Our target was the alpha-ketoglutarate-dependent dioxygenase AlkB, from Pseudomonadota.

The target sequence: MVPRLARTRRRRRAARAHRRELGWQQDSMFTPAGRVPLPRLTAWQGEPDAVYVYSGIRNVPSPWTPAVAELRAAVEATCGAPFNSVLLNRYRSGADSMGWHADREPELGKEPVIASVSLGATRRFDLQHNKTHVVQSYPLKGGSLLVMRGRTQAEWRHRVPKEPKVQGERVNLTFRFVTPGR

The starting minibinder: MKAKIIPYDGFGNYKYKVELDLGNGPKLIKYAKNLKDAEEYAELLKKFKEELDKTGYIQYYKL

Folding the sequences together gives this model.
């Protein structure tokens, strides 16, 4: 039996935490046309040593909030895997998105276990196989958990496409294990 | 378990969307430019589903 993740009480607690006490940021990417804001908000929690380097800059997560820490423990039990980091992605509406990518940073290892908890509006989550271009398309409902293991990041890219008809907000909590840094 | 071949008029020069329902919402999808490819892809998706079920590398829990 899958543990009951993000049931009403835990889901409401996590949602309240992200709205009031989380430091939501809107990151940017560099393009040939200049700096462009990414179409989503992010927050980052984890152990102090769960750092990663992006463009030569070390990124240190914020401390765990109580609600997210409780969710972390439940997700670890379900997955049988440790997680020392969580990236929160906030899709304010269907206009927000995440482009094709894979979680292949060296700090994650060769076969990372990635656990994605969804809260709020249902959003489509696509994985595309690198060689065959077969797409797995998941309508990730609020209160769901998607676990990716094995060679998923090596063989598939994933995205959250724009969905103009969706007006509600989605918050995703992506738990990962980042090889500890100094 | 039977893949659907659906006429498609979207991106690229694709004429068909081949999809296999995995149950409870998720789907496998591959686009094809002609019917011959679409029929081959229908068999490919069935084999892909068998492999996904075997490895368990992606698990989706509804709550």
């Amino acid at each position: 039996m899958v543990p009951r993740l993000a049931r009403t009480r835990r889901r409401r607690r996590a949602a309240r935490a992200h709205r009031r006490e989380l430091g939501w940021q809107q990151d940017s990417m560099f393009t040939p046309a200049g700096r462009v804001p990414l179409p989503r908000l992010t927050a980052w929690q984890g152990e102090p040593d769960a750092v990663y380097v992006y463009s030569g800059i070390r990124n240190v997560p914020s401390p765990w909030t109580p609600a997210v820490a409780e969710l972390r423990a439940a997700v670890e039990a379900t997955c049988g895997a440790p997680f020392n980091s969580v990236l929160l992605n906030r899709y304010r509406s269907g206009a927000d998105s995440m482009g094709w990518h894979a979680d292949r940073e060296p700090e994650l290892g060769k076969e990372p276990v990635i656990a994605s908890v969804s809260l709020g509006a249902t959003r489509r989550f696509d994985l595309q196989h690198n060689k065959t271009h077969v797409v797995q398309s998941y309508p990730l409902k609020g209160g769901s958990l998607l676990v990716m293991r094995g060679r998923t990041q090596a063989e598939w890219r994933h995205r959250v496409p724009k969905e103009p008809k969706v007006q509600g907000e989605r918050v995703n909590l992506t738990f990962r294990f980042v090889t500890p840094g100094r | 378990m039977k893949a659907k071949i659906i006429p498609y008029d979207g991106f690229g020069n694709y004429k068909y969307k081949v999809e296999l329902d995995l149950g409870n919402g998720p789907k496998l999808i591959k686009y094809a430019k002609n019917l011959k490819d679409a029929e081959e892809y229908a068999e490919l998706l069935k084999k892909f589903k068998e492999e996904l079920d075997k490895t368990g590398y992606i698990q989706y829990y509804k709550l």

Every structure and outcome here was computed, so each verdict came from a predicted interface and not from a laboratory measurement.

In the first round, the binder received the edits L28I and I58V, and its predicted affinity stayed about the same. On the binder's third strand, L28 had rested against the target's Q136, whereas isoleucine only grazed V135. On the fourth strand, I58 had nestled among the target's L127, Y138, L146 and T152. Valine, a carbon shorter, let go of T152 but kept the more hydrophobic partners, which may be why little changed. The starting design remained the parent sequence, the best so far and the base for further edits.

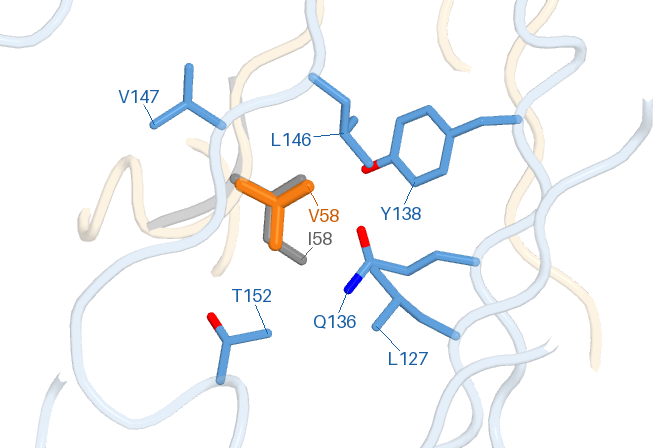
Binder edit I58V is shown near target L127, Y138, L146 and T152, with the old side chain gray, the new one orange and target residues blue. Throughout, dashed lines are the polar contacts of just the one model drawn; the text goes by what most predictions agree on, which may be fewer bonds.

Round two paired Q59N with L63F, and computed binding again held level. On the fourth strand, asparagine kept the backbone hydrogen bond to the target's V147 but lost the bond that the longer glutamine had made to R149. At the binder's tail, L63 had touched just the target's G143. Phenylalanine spread across L71, A74, V75, T78 and L145, while its backbone bonded to R11 and G143. So much new contact brought no net gain, and we can't tell whether the edit at 59 masked one. Neither edit was kept.

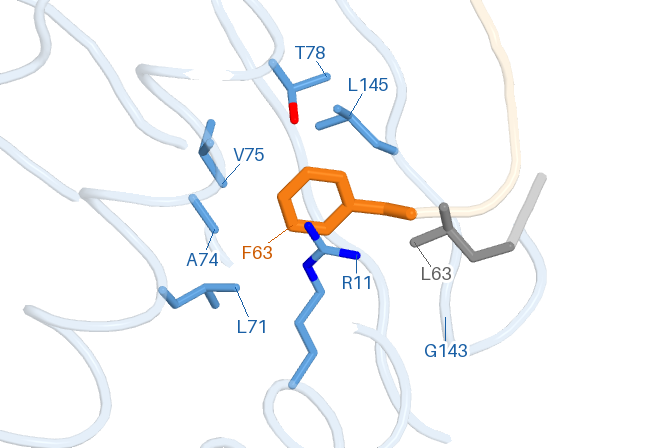
Binder edit L63F appears among target L71, A74, V75, T78 and L145, with the old binder laid onto the new pose.

Next came Y57R and Q59M, which were disfavored by the calculation. In the loop before the binder's fourth strand, Y57 had lain along the target's R149, G150 and R151. Arginine preserved the backbone bond to R149 and formed a salt bridge with E155, but gave up that packing. Methionine held the backbone pairing with the target's V147 without the hydrogen bond to R149, and the binder's I58 slipped off target L127. Perhaps a salt bridge was poor compensation for a flat ring against this loop, though either edit could have been responsible. Both were dropped.

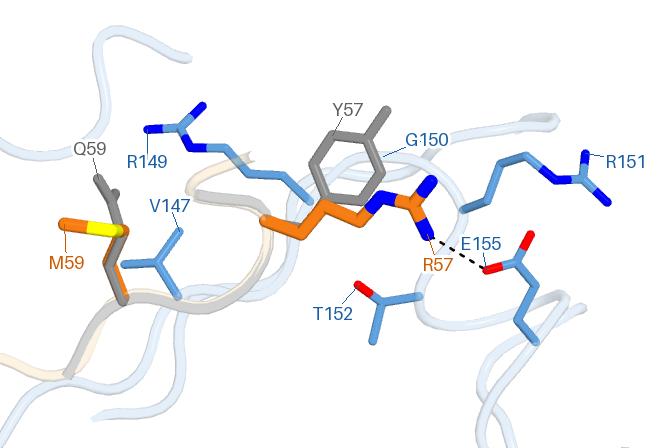
Binder edits Y57R and Q59M are drawn with target V147, R149, G150, R151 and E155.

Round four brought back I58V, this time with L63N, and computed binding went up. As before, valine sat against the target's L127, Y138 and L146 and no longer reached T152. At the tail, asparagine exchanged leucine's contact with target G143 for glancing touches on R4, R11, G142 and G143. These contacts don't readily explain the gain. A polar residue may have suited a loosely held chain end, but neither edit was tested alone. Both entered the parent sequence.

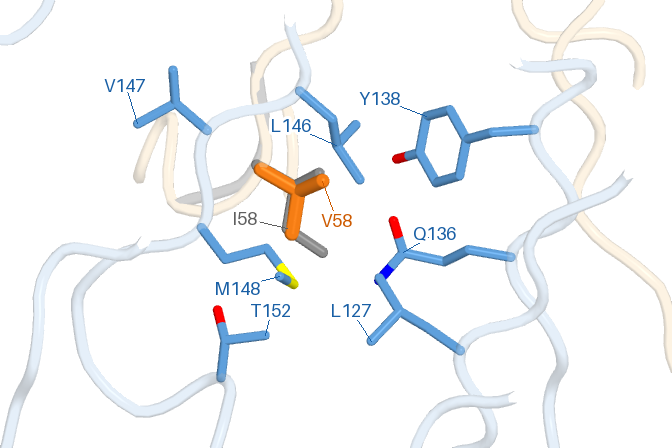
Binder edit I58V is seen beside target L127, Y138, L146, M148 and T152.

With Y57E and Y60Q in round five, predicted affinity was lower than for the new parent sequence. Glutamate retained much of the loop's hold on the target's R149 and G150, and hydrogen-bonded to the backbone of R151. More changed on the fourth strand. There, Y60 had fitted against the target's Y138, L140, S144 and L146 while bonding to the backbone of P139 and K141, a dual role that suits a ring tipped with a hydroxyl. Glutamine kept only the L146 contact. That loss seemed the likelier cause, and the pair was discarded.

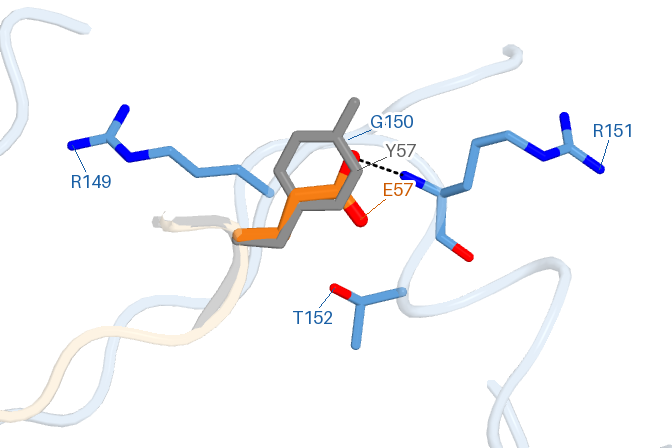
Binder edit Y57E is shown alongside target R149, G150, R151 and T152.

Round six introduced F48T and Q59K, a combination predicted to boost binding. On the binder's helix, F48 had covered the target's H129, T132, V134 and W156, while the much smaller threonine met only W156. Other binder residues gained partners, however: L28 reached target V134, L44 reached T132, and V58 reached M148. On the fourth strand, lysine simply continued the backbone bond to target V147, which by then was glutamine's only interaction. Removing a bulky ring may have let the surfaces settle together, although we can't separate that from the added charge. Both edits were carried forward, joining I58V and L63N.

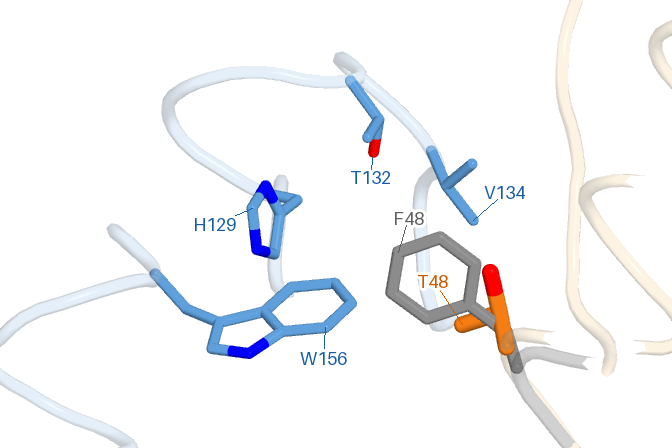
Binder edit F48T faces target H129, T132, V134 and W156.

In round seven, L52I and Y61I left computed binding essentially unchanged. On the helix, isoleucine leaned on the target's Q136 just as leucine had. On the fourth strand, replacing Y61 cost the contacts with target T78 and V147, but both the packing and the backbone bond with L145 survived. A beta-branched side chain is comfortable in a strand, so the pairing may have mattered more here than the ring. The parent sequence stayed as it was.

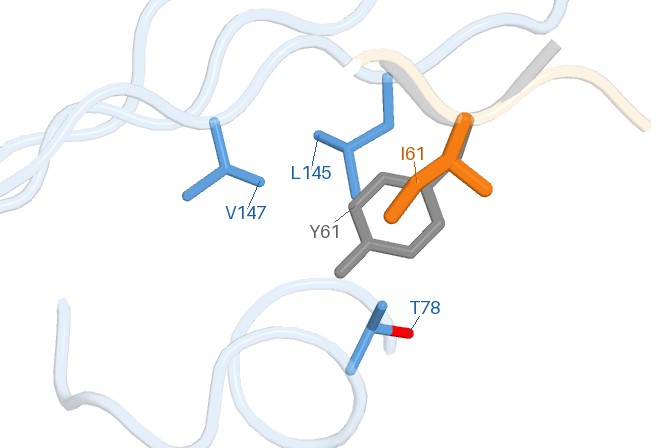
Binder edit Y61I is pictured with target T78, L145 and V147.

Round eight tried L28E with L44T, and computed binding went down sharply. The binder's L28 had lain against target V134 and Q136. In a shifted pose, glutamate instead formed salt bridges with R124 and R159, close to the like charge of D126. On the helix, T44 still touched the target's T132 and V134. The binder's M1 and L22 picked up contacts, but its P26 left target Y138 and P139, and its K27 lost the backbone bond to S137. A charge at a hydrophobic position plausibly pulled the third strand out of place. Neither edit went forward.

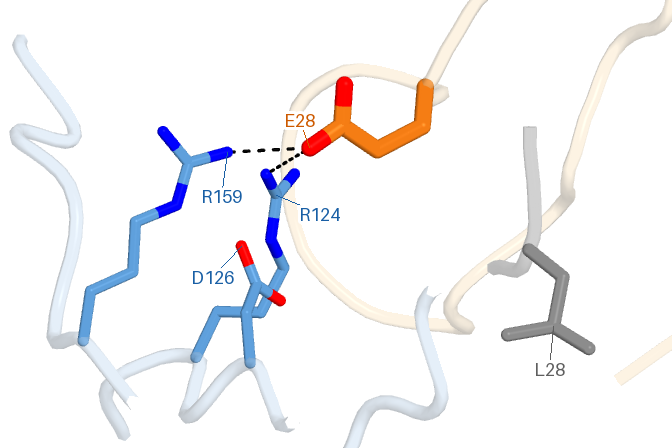
Binder edit L28E is drawn near target R124, D126 and R159, with the old binder superimposed on the new pose.

The ninth round's edits, L28V and K30R, were strongly disfavored by the calculation. In the parent sequence, these third-strand residues had worked side by side, L28 touching the target's V134 and Q136, and K30 hydrogen-bonding to the backbone of T132. The variant could not be placed reliably on the target, so there were no new contacts to interpret. Notice that both edits were chemically conservative, yet keeping a hydrophobe and a positive charge was not enough. Side-chain length or shape may have mattered. The pair was set aside.

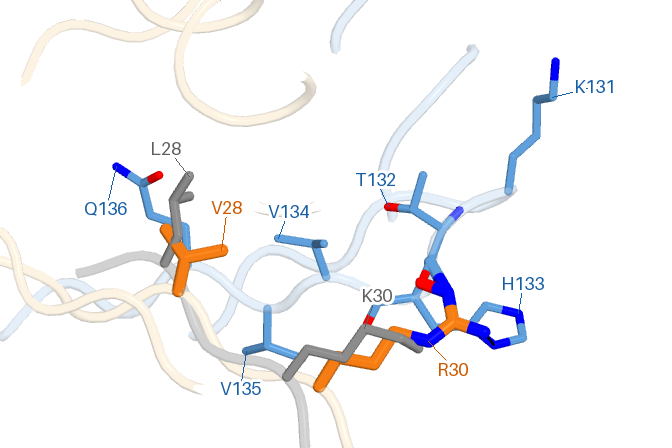
Binder edits K30R and L28V are shown with the target stretch from K131 to Q136.

Round ten made the edits L44P and Y60P, and predicted affinity was far lower. The pose moved, and neither proline held a stable contact. That meant losing the helix residue's contact with target T132 and V134, along with the tyrosine's whole network around Y138, L140 and L146. Proline has no backbone amide hydrogen and tends to disrupt helices and strands alike, so the damage may have extended to the binder's own fold. The parent sequence was retained.

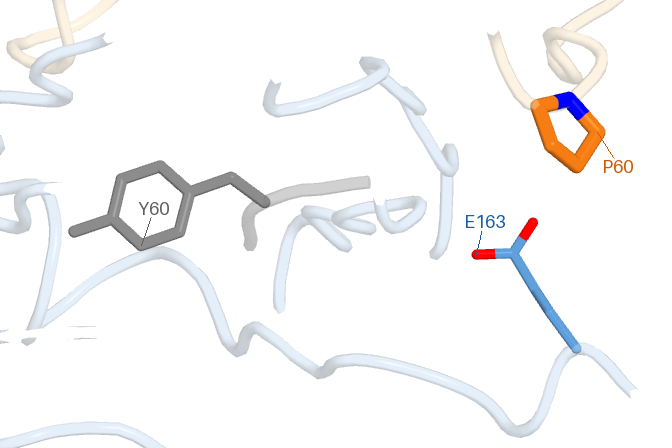
Binder edit Y60P appears with target E163, the old binder overlaid on the new pose.

In round eleven, K27N and K59F were predicted to diminish binding greatly. Phenylalanine maintained the fourth strand's backbone bond to target V147 and added contact with R149. On the third strand, though, asparagine lost the backbone bond to target S137 and merely brushed V135, Q136 and S137. The binder's P26 also came away from target P139, its L52 from Q136, and its K62 from K141. Asparagine is a relatively poor strand former, so weakened pairing was a reasonable suspect, without clearing the phenylalanine. Both edits were rejected.

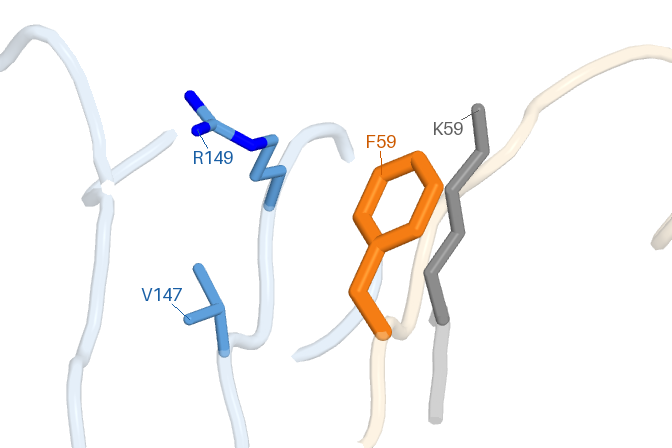
Binder edit K59F is seen next to target V147 and R149.

Round twelve changed the helix with L45R and L52N, and computed binding fell steeply. L45 had pressed against the target's V134, and L52 against Q136. No trustworthy pose emerged for the variant, so the contacts couldn't tell us what happened. One inference is that charged and polar side chains spoiled a hydrophobic helix face needed for docking or folding. The parent sequence kept its leucines.

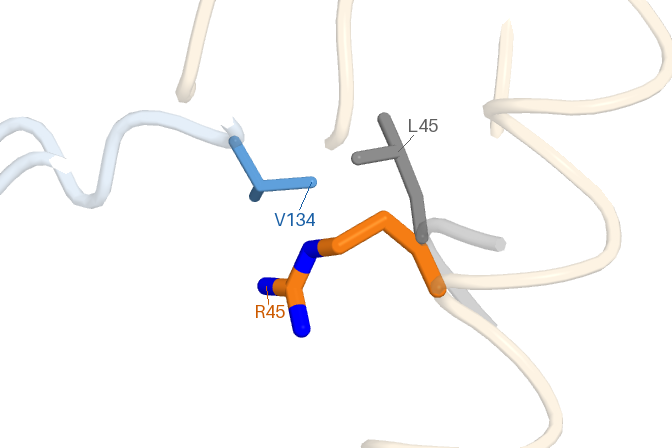
Binder edit L45R is shown by target V134, with the variant laid onto the earlier design's pose.

For P26I and I29V, in round thirteen, the calculation showed no real preference. In the loop before the third strand, isoleucine stayed on the target's Y138 but lost proline's contact with P139. Valine at 29 made the same backbone bond to target V135 as isoleucine had, while the binder's L28 drew back from V134. With the strand pairing intact, these small packing losses appeared tolerable. The edits were not adopted.

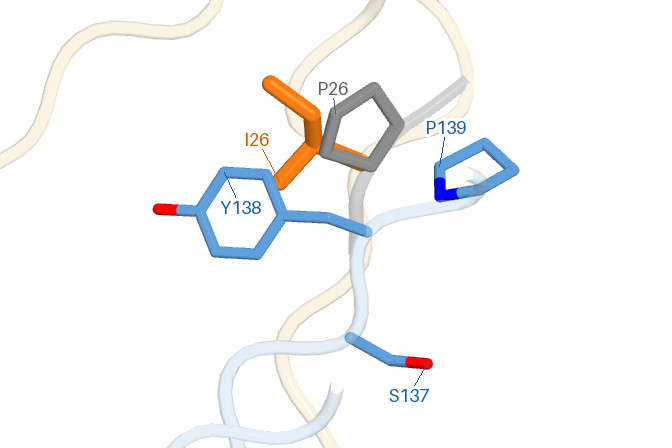
Binder edit P26I is pictured beside target S137, Y138 and P139.

Round fourteen combined K27R and K62R, with predicted affinity much the same. Arginine at 27 preserved the backbone bond to the target's S137. In the binder's tail, arginine at 62 lay against target K141 as lysine had, leaving positive charges close together. Neither the charges nor the contacts had changed, which fitted the outcome, and the parent sequence stood.

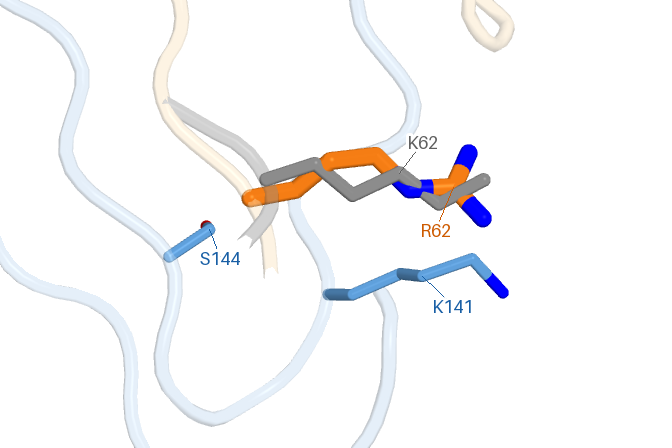
Binder edit K62R is drawn with target K141 and S144.

Round fifteen put K27Y together with K62R, and computed binding hardly moved. This time R62 no longer rested on the target's K141, though it remained near that charge. Tyrosine at 27 kept the backbone bond to target S137. Since lysine, arginine and tyrosine all supported that bond, this position seemed to depend on strand geometry more than on charge. These edits were also left behind.

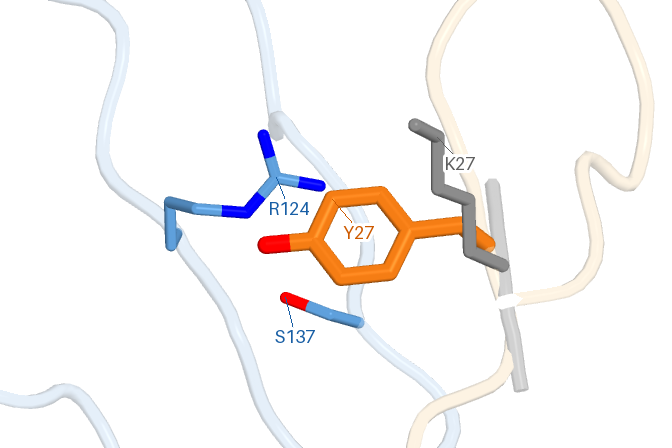
Binder edit K27Y is shown near target R124 and S137.

The best design overall was therefore the one from round six, carrying F48T, I58V, Q59K and L63N. Its predicted affinity was far higher than the starting design's, and its interface was modelled with confidence.

The final sequence: MKAKIIPYDGFGNYKYKVELDLGNGPKLIKYAKNLKDAEEYAELLKKTKEELDKTGYVKYYKN

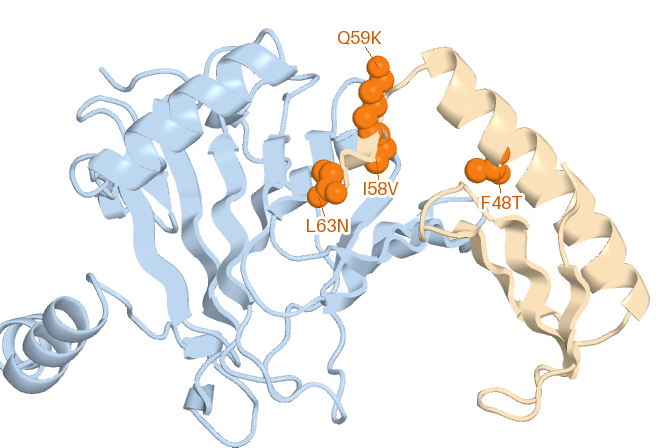
The whole final complex shows the target in pale blue and the binder in pale orange, with side chains that differ from the start as orange spheres.

So what did this target want? The predictions favored backbone pairing along two binder strands: positions 27 and 29 with the target's S137 and V135, and positions 59 and 61 with its V147 and L145, extended by loop position 57 to R149. The paired strand positions accepted some variety, including lysine, arginine or tyrosine at 27, isoleucine or valine at 29, and tyrosine or isoleucine at 61.

Around that framework, the calculation favored binder leucines at 28, 44, 45 and 52 over the target's V134 and Q136, a compact hydrophobe at 58 against target L127, Y138 and L146, and tyrosines at 57 and 60. It also preferred a small threonine at 48 together with lysine at 59, and valine at 58 together with a polar asparagine at 63.

It disfavored variants that put charge into the leucine patch, prolines into the helix and fourth strand, or asparagine at 27, as well as L28V combined with K30R. Because the edits came in pairs, these assignments remained inferences. Still, new salt bridges and extra contacts were no guarantee of higher predicted affinity, and every variant that held level or improved had kept both strands paired with the target.